Interviewer: What surface of the target, ketosteroid isomerase from Nitrobacteraceae, does this 64-residue minibinder cover?

The target sequence: MTEHNLWRFSRALHRALNDGHHSELGEMIDEDVDWAMYGPIDMFPFFGARHGKTAVLEVCRQIADNIRIHRFDREAIMLGVDTSASMIRYSLTAIDTNKPISLRMAQFAQFRQGKLVNMRILIDTFDLVEQALGQPISLPRIA

The starting binder: MTEEEKYDMKWKAVEEILDELEPIVEKILERLKKEEGVPEEEVDIMFTEIMFAFESALQSALSQ

Here is the predicted structure of the unmutated complex.
């Protein structure tokens, strides 16, 4: 039987983020999962490293409380047996400020026996900060 | 209808359509595996790419 790990995980994740239905997502995450989402942790508390399923589900709840996703495109995907890498573009709104945000993230996932055991997510931190503030940040040249 | 209600309706529609498409795609690709000898790993890749393509198209169409 083909498990379709990335597809099933993606659907469960977006259901949790949109509807708050976390039970399906919880069944797909290993109890000892390693998770890190690299981004502006001072602006959004759901960035940073987490260990364990309970902590990851709390991250998803925090995202759902702060972000409304309008659309996403998986722009690139590489599939291994139990691994994947994706480039995903999200169009979303920050709920508290109603500011539109366009965000690209690189997502690296590792599964074992159908459960997520490792997730690493990178985004352009500087770009997200500028969008969240609604203005560019002026920086001097260093070199 | 509020903007939140519109978003909820669109997400529900996308979810329901994908739920209907998933078994159709699975059935067709399982047939190709059995009849044409397509390897299981290739079937998984094809399924995943097809389903993400459907998802992206549906979100684009329903977000307008």
């Amino acid at each position: 039987m083909t498990e379709h790990n990335l597809w099933r995980f993606s659907r469960a994740l977006h259901r949790a983020l949109n509807d708050g239905h976390h039970s399906e997502l919880g069944e797909m995450i290993d109890e000892d999962v390693d998770w890190a989402m690299y981004g502006p942790i001072d602006m959004f508390p759901f960035f940073g490293a987490r260990h364990g399923k309970t902590a990851v589900l709390e991250v998803c709840r925090q995202i759902a409380d702060n972000i409304r996703i309008h659309r996403f495109d998986r722009e690139a995907i590489m599939l291994g047996v139990d691994t994947s890498a994706s480039m995903i573009r999200y169009s979303l709104t920050a709920i508290d400020t109603n500011k539109p945000i366009s965000l690209r993230m690189a997502q690296f996932a590792q599964f074992r026996q159908g459960k997520l055991v490792n997730m690493r997510i990178l985004i352009d931190t500087f770009d997200l900060v500028e969008q969240a503030l609604g203005q560019p940040i002026s920086l001097p040249r260093i070199a | 209808m509020t903007e939140e209600e519109k978003y909820d309706m669109k997400w529900k529609a996308v979810e329901e359509i994908l739920d209907e498409l998933e078994p159709i795609v699975e059935k067709i690709l399982e047939r190709l595996k059995k009849e044409e000898g397509v390897p299981e790993e290739e079937v998984d890749i094809m399924f995943t790419e097809i389903m993400f393509a459907f998802e992206s198209a549906l979100q684009s169409a329903l977000s307008q």

Designer: Its two helices cover the target's N-terminal segment, the helix carrying Trp7 and Arg11, and strand residues from Arg68 to Leu79. All structures and outcomes here are computed, and none has been measured. Each candidate is compared with the baseline, the best design so far.

Interviewer: What does Leu18Phe/Asp44Pro/Glu55Gly do to the binder?

Designer: Predicted affinity falls sharply. Proline loses the aspartate's hydrogen bond to target His4, and glycine gives up packing against target Trp7 and Phe72. Both can destabilize helices, which may contribute. Phenylalanine keeps the leucine's partners.

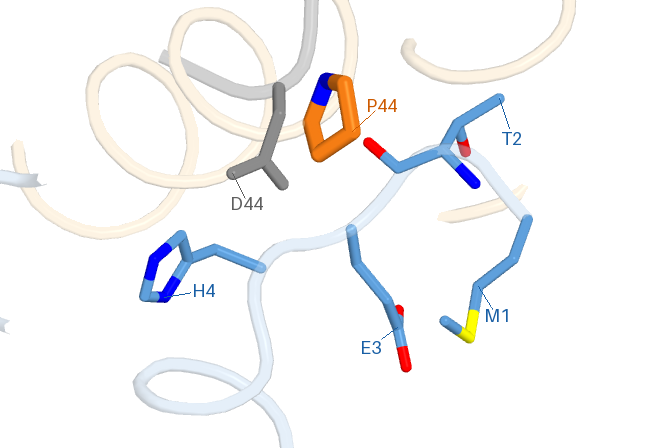
Asp44Pro beside target Thr2, Glu3 and His4, with the old side chain gray, the new orange and the target blue. Here and below, any dashes link polar atoms that lie close in one sampled model; the text goes by what most predictions agree on, which may be fewer bonds.

Interviewer: And Glu26Met/Met51Glu?

Designer: It is far inferior by the score. Binder Met26 trades a hydrogen bond with target His4 for contact with target Met1. Binder Glu51 still meets target Trp7, but a charge probably suits that ring poorly.

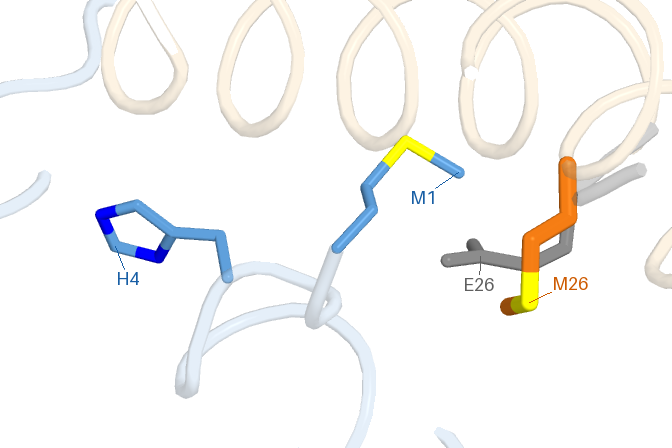
Glu26Met with target Met1 and His4.

Interviewer: What about Tyr7Leu/Lys12Arg/Ser56Asn?

Designer: Predicted affinity rises, making this the baseline. Binder Asn56 hydrogen-bonds to the backbone of target Arg74, where serine bonded to target Asp73. Leucine keeps the tyrosine's partners, target Arg68 and His70, and binder Arg12 makes no lasting contact. The backbone bond is a plausible cause, though not isolated.

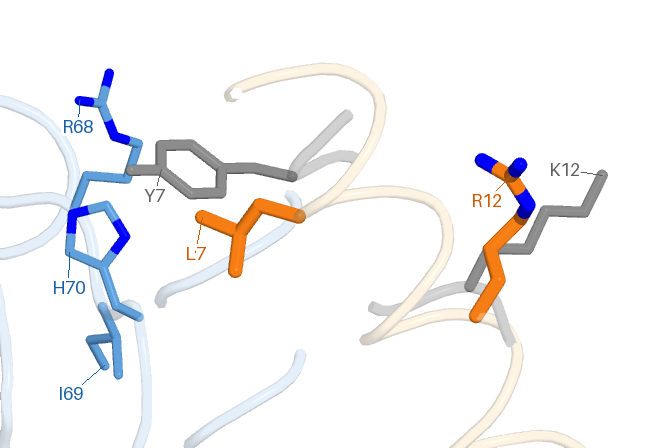
Tyr7Leu/Lys12Arg with target Arg68, Ile69 and His70.

Interviewer: How does Leu7Tyr/Phe47Gln fare?

Designer: The modelled interface deteriorates badly. Glutamine loses the phenylalanine's packing against target His4 and Trp7, while the restored tyrosine touches target His70 but not Arg68. I suspect the missing ring at binder position 47.

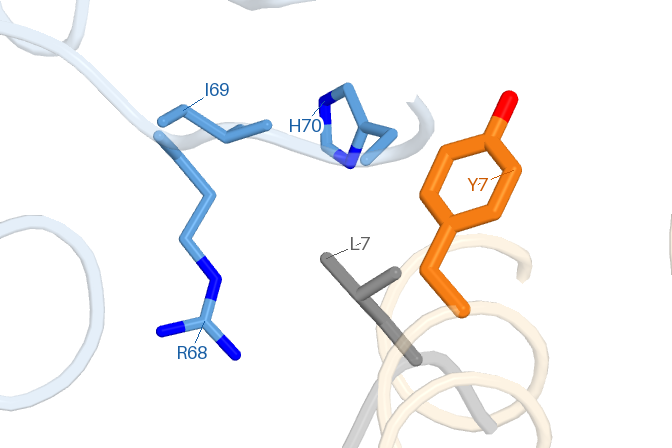
Leu7Tyr with target Arg68, Ile69 and His70.

Interviewer: And Glu30Gln/Ser60Glu?

Designer: Predicted affinity is essentially unchanged, so the baseline stays. Binder Gln30 gains a hydrogen bond to target Thr2 while binder Glu40 loses one to that residue's backbone, perhaps an even exchange. Binder position 60 still only grazes target Arg71.

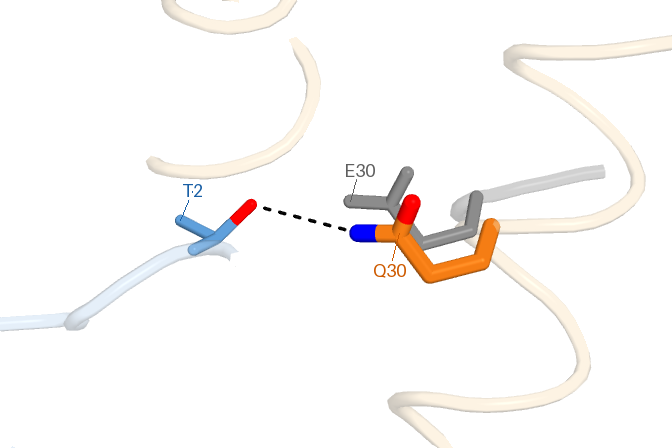
Glu30Gln with target Thr2.

Interviewer: What happens with Glu15Arg/Phe47Thr/Phe52Asp?

Designer: It is much less likely to bind, by the model. No reliable placement emerges, so I can only infer from the old contacts. Both phenylalanines against target Trp7 are gone, and a positive charge replaces the glutamate that paired with target Arg15.

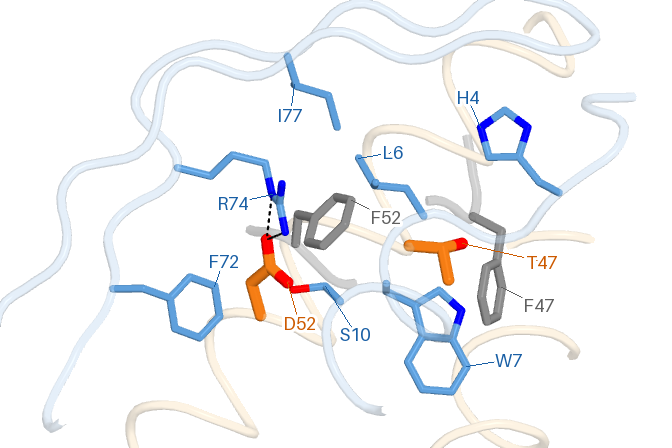
Phe47Thr/Phe52Asp with target His4, Leu6, Trp7 and Ile77.

Interviewer: And Ile45His/Glu49Arg?

Designer: The modelled interface improves, and both substitutions carry forward. Histidine keeps the contact with target Leu79 and adds a hydrogen bond to the backbone of target Gly80, which isoleucine's side chain cannot make. Arginine lies against target Leu79, which glutamate scarcely reached. Either could help.

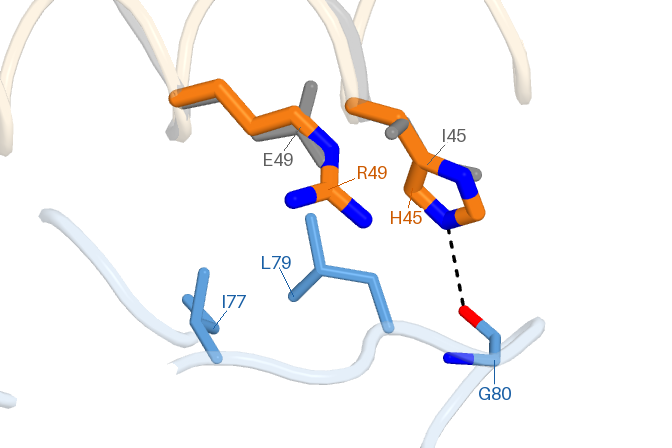
Ile45His/Glu49Arg with target Ile77, Leu79 and Gly80.

Interviewer: What of Leu18Phe/Glu26Asp/Phe52Tyr?

Designer: Predicted affinity falls steeply. Binder Tyr52 loses target Leu6 and Ser10, and binder Phe18 loses target Arg11, although the aspartate adds a salt bridge to target Arg8. Tyrosine's hydroxyl may fit poorly in this largely nonpolar patch.

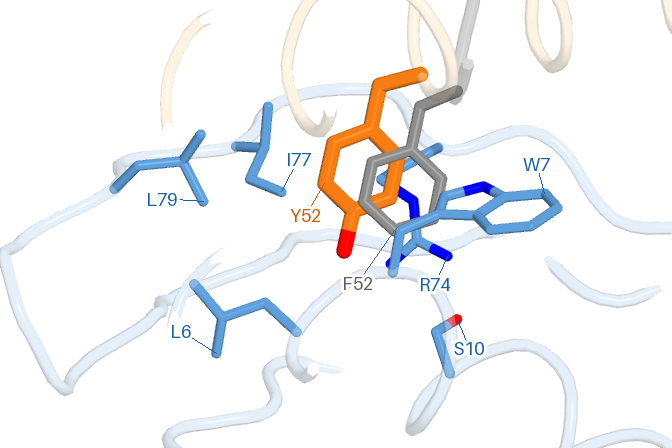
Phe52Tyr with target Leu6, Trp7, Ser10 and Ile77.

Interviewer: How about Asp44Ser/Glu55Arg/Asn56Gly?

Designer: It is about level by the score and is not kept. Serine preserves a hydrogen bond to target His4. Glycine loses the backbone bond to target Arg74, and the new arginine sits near the like-charged target Arg11. Added packing elsewhere, including binder Trp11 against target His14, may compensate.

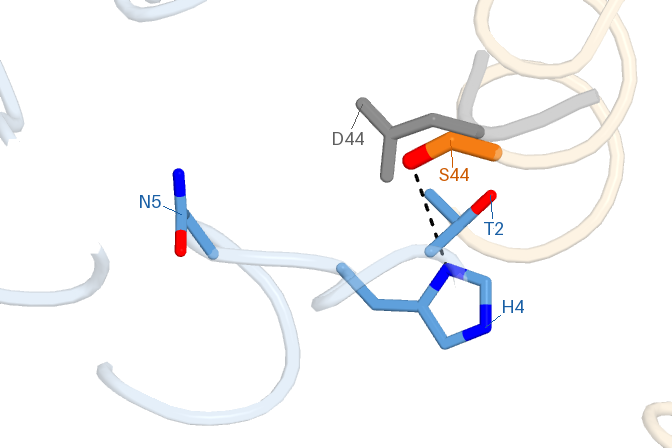
Asp44Ser with target Thr2, His4 and Asn5.

Interviewer: And Trp11Tyr/Met51Leu/Asn56Lys?

Designer: This candidate is expected to reduce affinity. The smaller tyrosine hydrogen-bonds to target Asn18 but loses target Arg71 and the backbone bond to target Ile69. Leucine still meets target Trp7, and lysine gains a salt bridge to target Asp73. The whole binder shifts, making blame hard to assign.

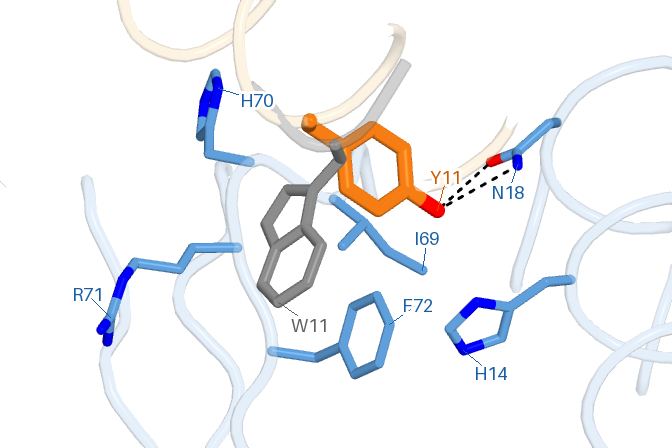
Trp11Tyr with target Asn18, Ile69 and Phe72, the old binder overlaid on the new pose.

Interviewer: What does Leu18Glu/Glu26Pro/Phe52Ile do?

Designer: The modelled interface deteriorates greatly. Binder Glu18 pairs with target Arg11, but binder Glu15 loses that same pairing. Proline drops the hydrogen bond to target His4 and may strain the helix, while isoleucine no longer reaches target Ser10.

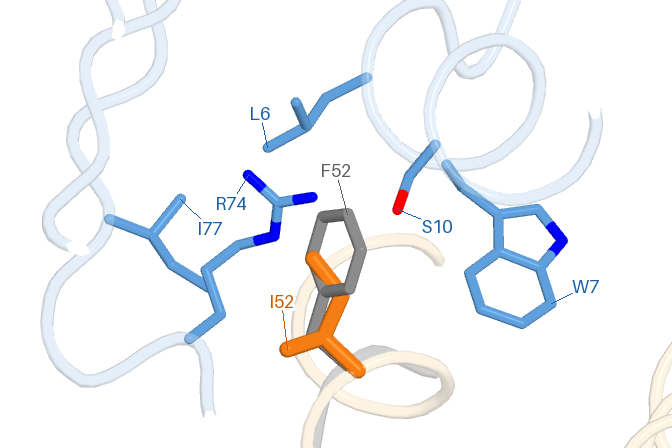
Phe52Ile with target Leu6, Trp7, Ser10 and Ile77.

Interviewer: And Asp44Ser/His45Ile/Glu55Gln?

Designer: By the score, it is far inferior. Isoleucine gives up the backbone bond to target Gly80, serine bonds to the backbone of target Glu3 instead of to His4, and glutamine keeps the glutamate's partners. Since Asp44Ser also appears in a neutral candidate, losing the histidine seems the likelier cause.

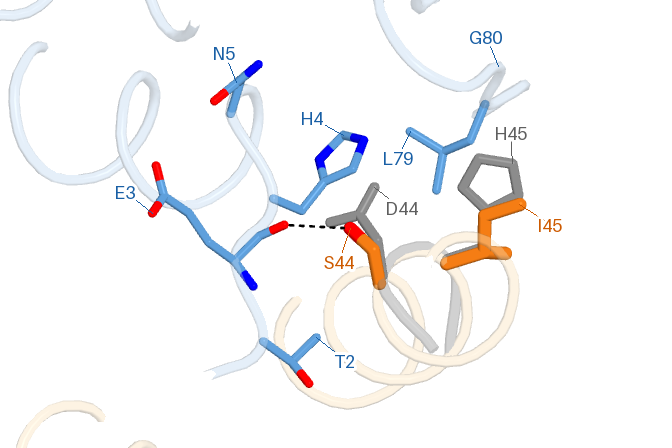
Asp44Ser/His45Ile with target Glu3, His4, Leu79 and Gly80.

Interviewer: What about Glu40Ser/Phe47Leu?

Designer: Predicted affinity falls. Serine loses the glutamate's hydrogen bonds to target Thr2, and leucine loses target Trp7 and only brushes target His4. Both replacements may simply be too short.

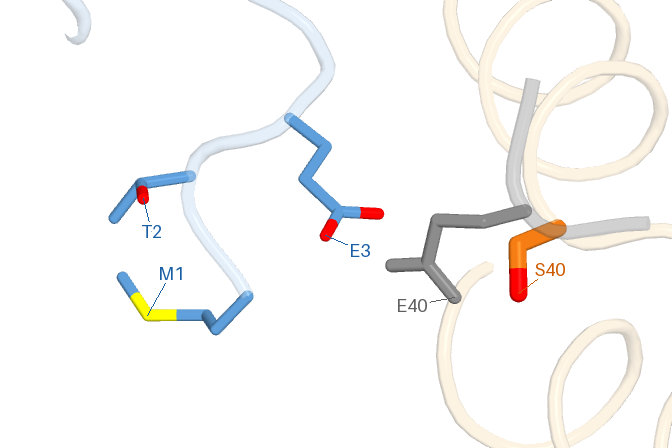
Glu40Ser with target Met1, Thr2 and Glu3.

Interviewer: How does Thr48Ile/Glu55Asn/Gln59Asn fare?

Designer: It is superior by the score and becomes the baseline. Where threonine touched target Leu79, the larger, nonpolar isoleucine also reaches target His4 and Leu6. Binder Asn55 leaves target Trp7 but gains a hydrogen bond to the backbone of target Phe72. Binder Asn59 retains the glutamine's bond to that backbone and adds contact with target Arg71. Packing and hydrogen bonding may both contribute.

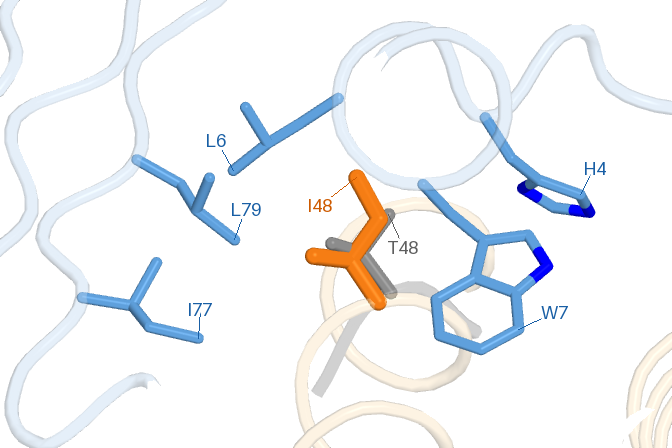
Thr48Ile with target His4, Leu6 and Leu79.

Interviewer: And Leu7Thr/His45Tyr/Phe47His?

Designer: The model finds it much less likely to bind. Threonine keeps target His70, and tyrosine bonds to the backbone of target Gly80 and Val81. Binder His47, however, loses target His4 and hardly meets target Trp7, again suggesting that the phenylalanine matters.

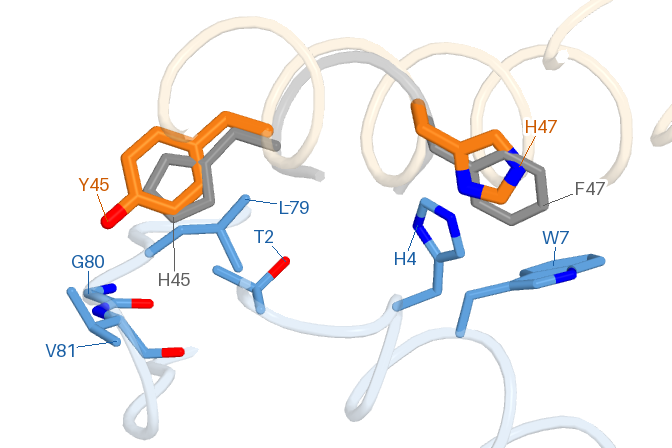
His45Tyr/Phe47His with target His4, Trp7, Gly80 and Val81.

Interviewer: What happens with Asp19Ala/Glu22Leu/Glu41Asp?

Designer: Predicted affinity falls a long way. The binder cannot be placed with confidence. In the baseline, its Asp19 pairs with target Arg11 and Arg15, its Glu22 hydrogen-bonds to target Trp7, and its Glu41 touches target Val81. Removing the first two acids plausibly unmoors the first helix.

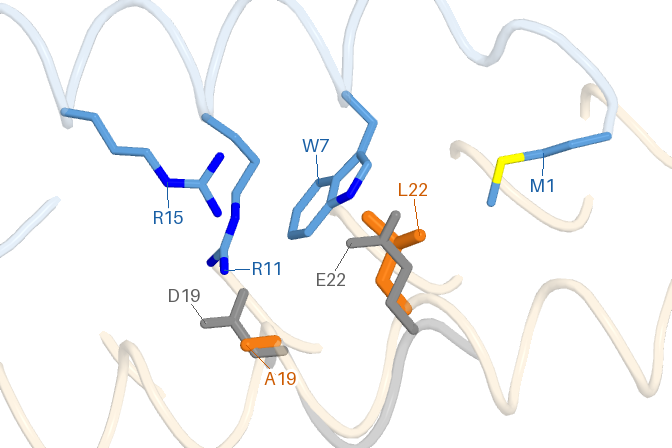
Asp19Ala/Glu22Leu with target Trp7, Arg11 and Arg15, the candidate overlaid on the baseline's pose.

Interviewer: And Asp8Gly/Glu22Leu?

Designer: It is expected to reduce affinity greatly. Glycine loses the salt bridge to target Arg68, leucine loses the glutamate's hold on target Trp7, and the binder shifts. Both candidates containing Glu22Leu fare badly, though neither isolates it.

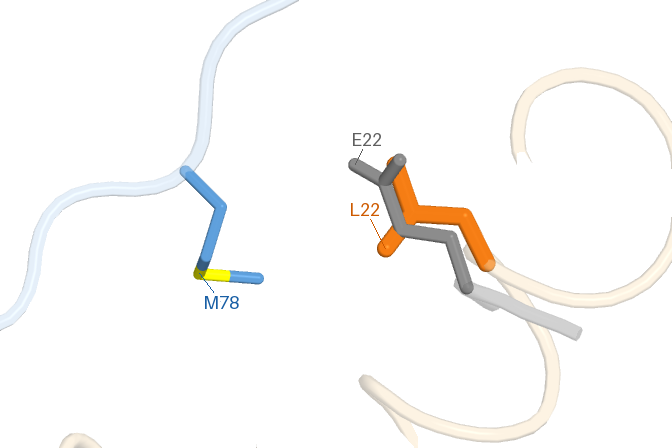
Glu22Leu with target Met78, the old binder overlaid on the new pose.

Interviewer: Which design is best overall?

Designer: The one carrying Tyr7Leu/Lys12Arg/Ile45His/Thr48Ile/Glu49Arg/Glu55Asn/Ser56Asn/Gln59Asn. Its predicted affinity is far above that of the starting binder, and its interface is confidently modelled.

Its sequence: MTEEEKLDMKWRAVEEILDELEPIVEKILERLKKEEGVPEEEVDHMFIRIMFAFNNALNSALSQ

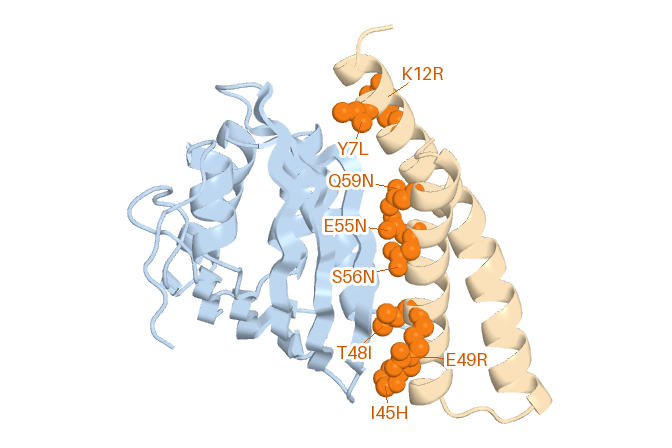
The final complex, with the target pale blue, the binder pale orange and side chains that differ from the start as orange spheres.

Interviewer: So what does this target want from a binder?

Designer: The predictions favor a nonpolar center: binder Phe47, Met51 and Phe52 around target Trp7, and binder Ile48 against target Leu6 and Leu79. Further along, binder Trp11 spans the target's helix and strand.

Around that center, they favor polar side chains that reach the target's backbone: binder His45 to target Gly80, binder Asn55 and Asn59 to target Phe72, and binder Asn56 to target Arg74. On the first helix they favor acids, with binder Asp8, Glu15 and Asp19 facing target arginines, and binder Glu22 and Glu26 bonding to target Trp7 and His4 respectively.

They argue against replacing either central phenylalanine, stripping those acids or putting proline in the helices. Because the substitutions come in groups, each single-position preference remains an inference.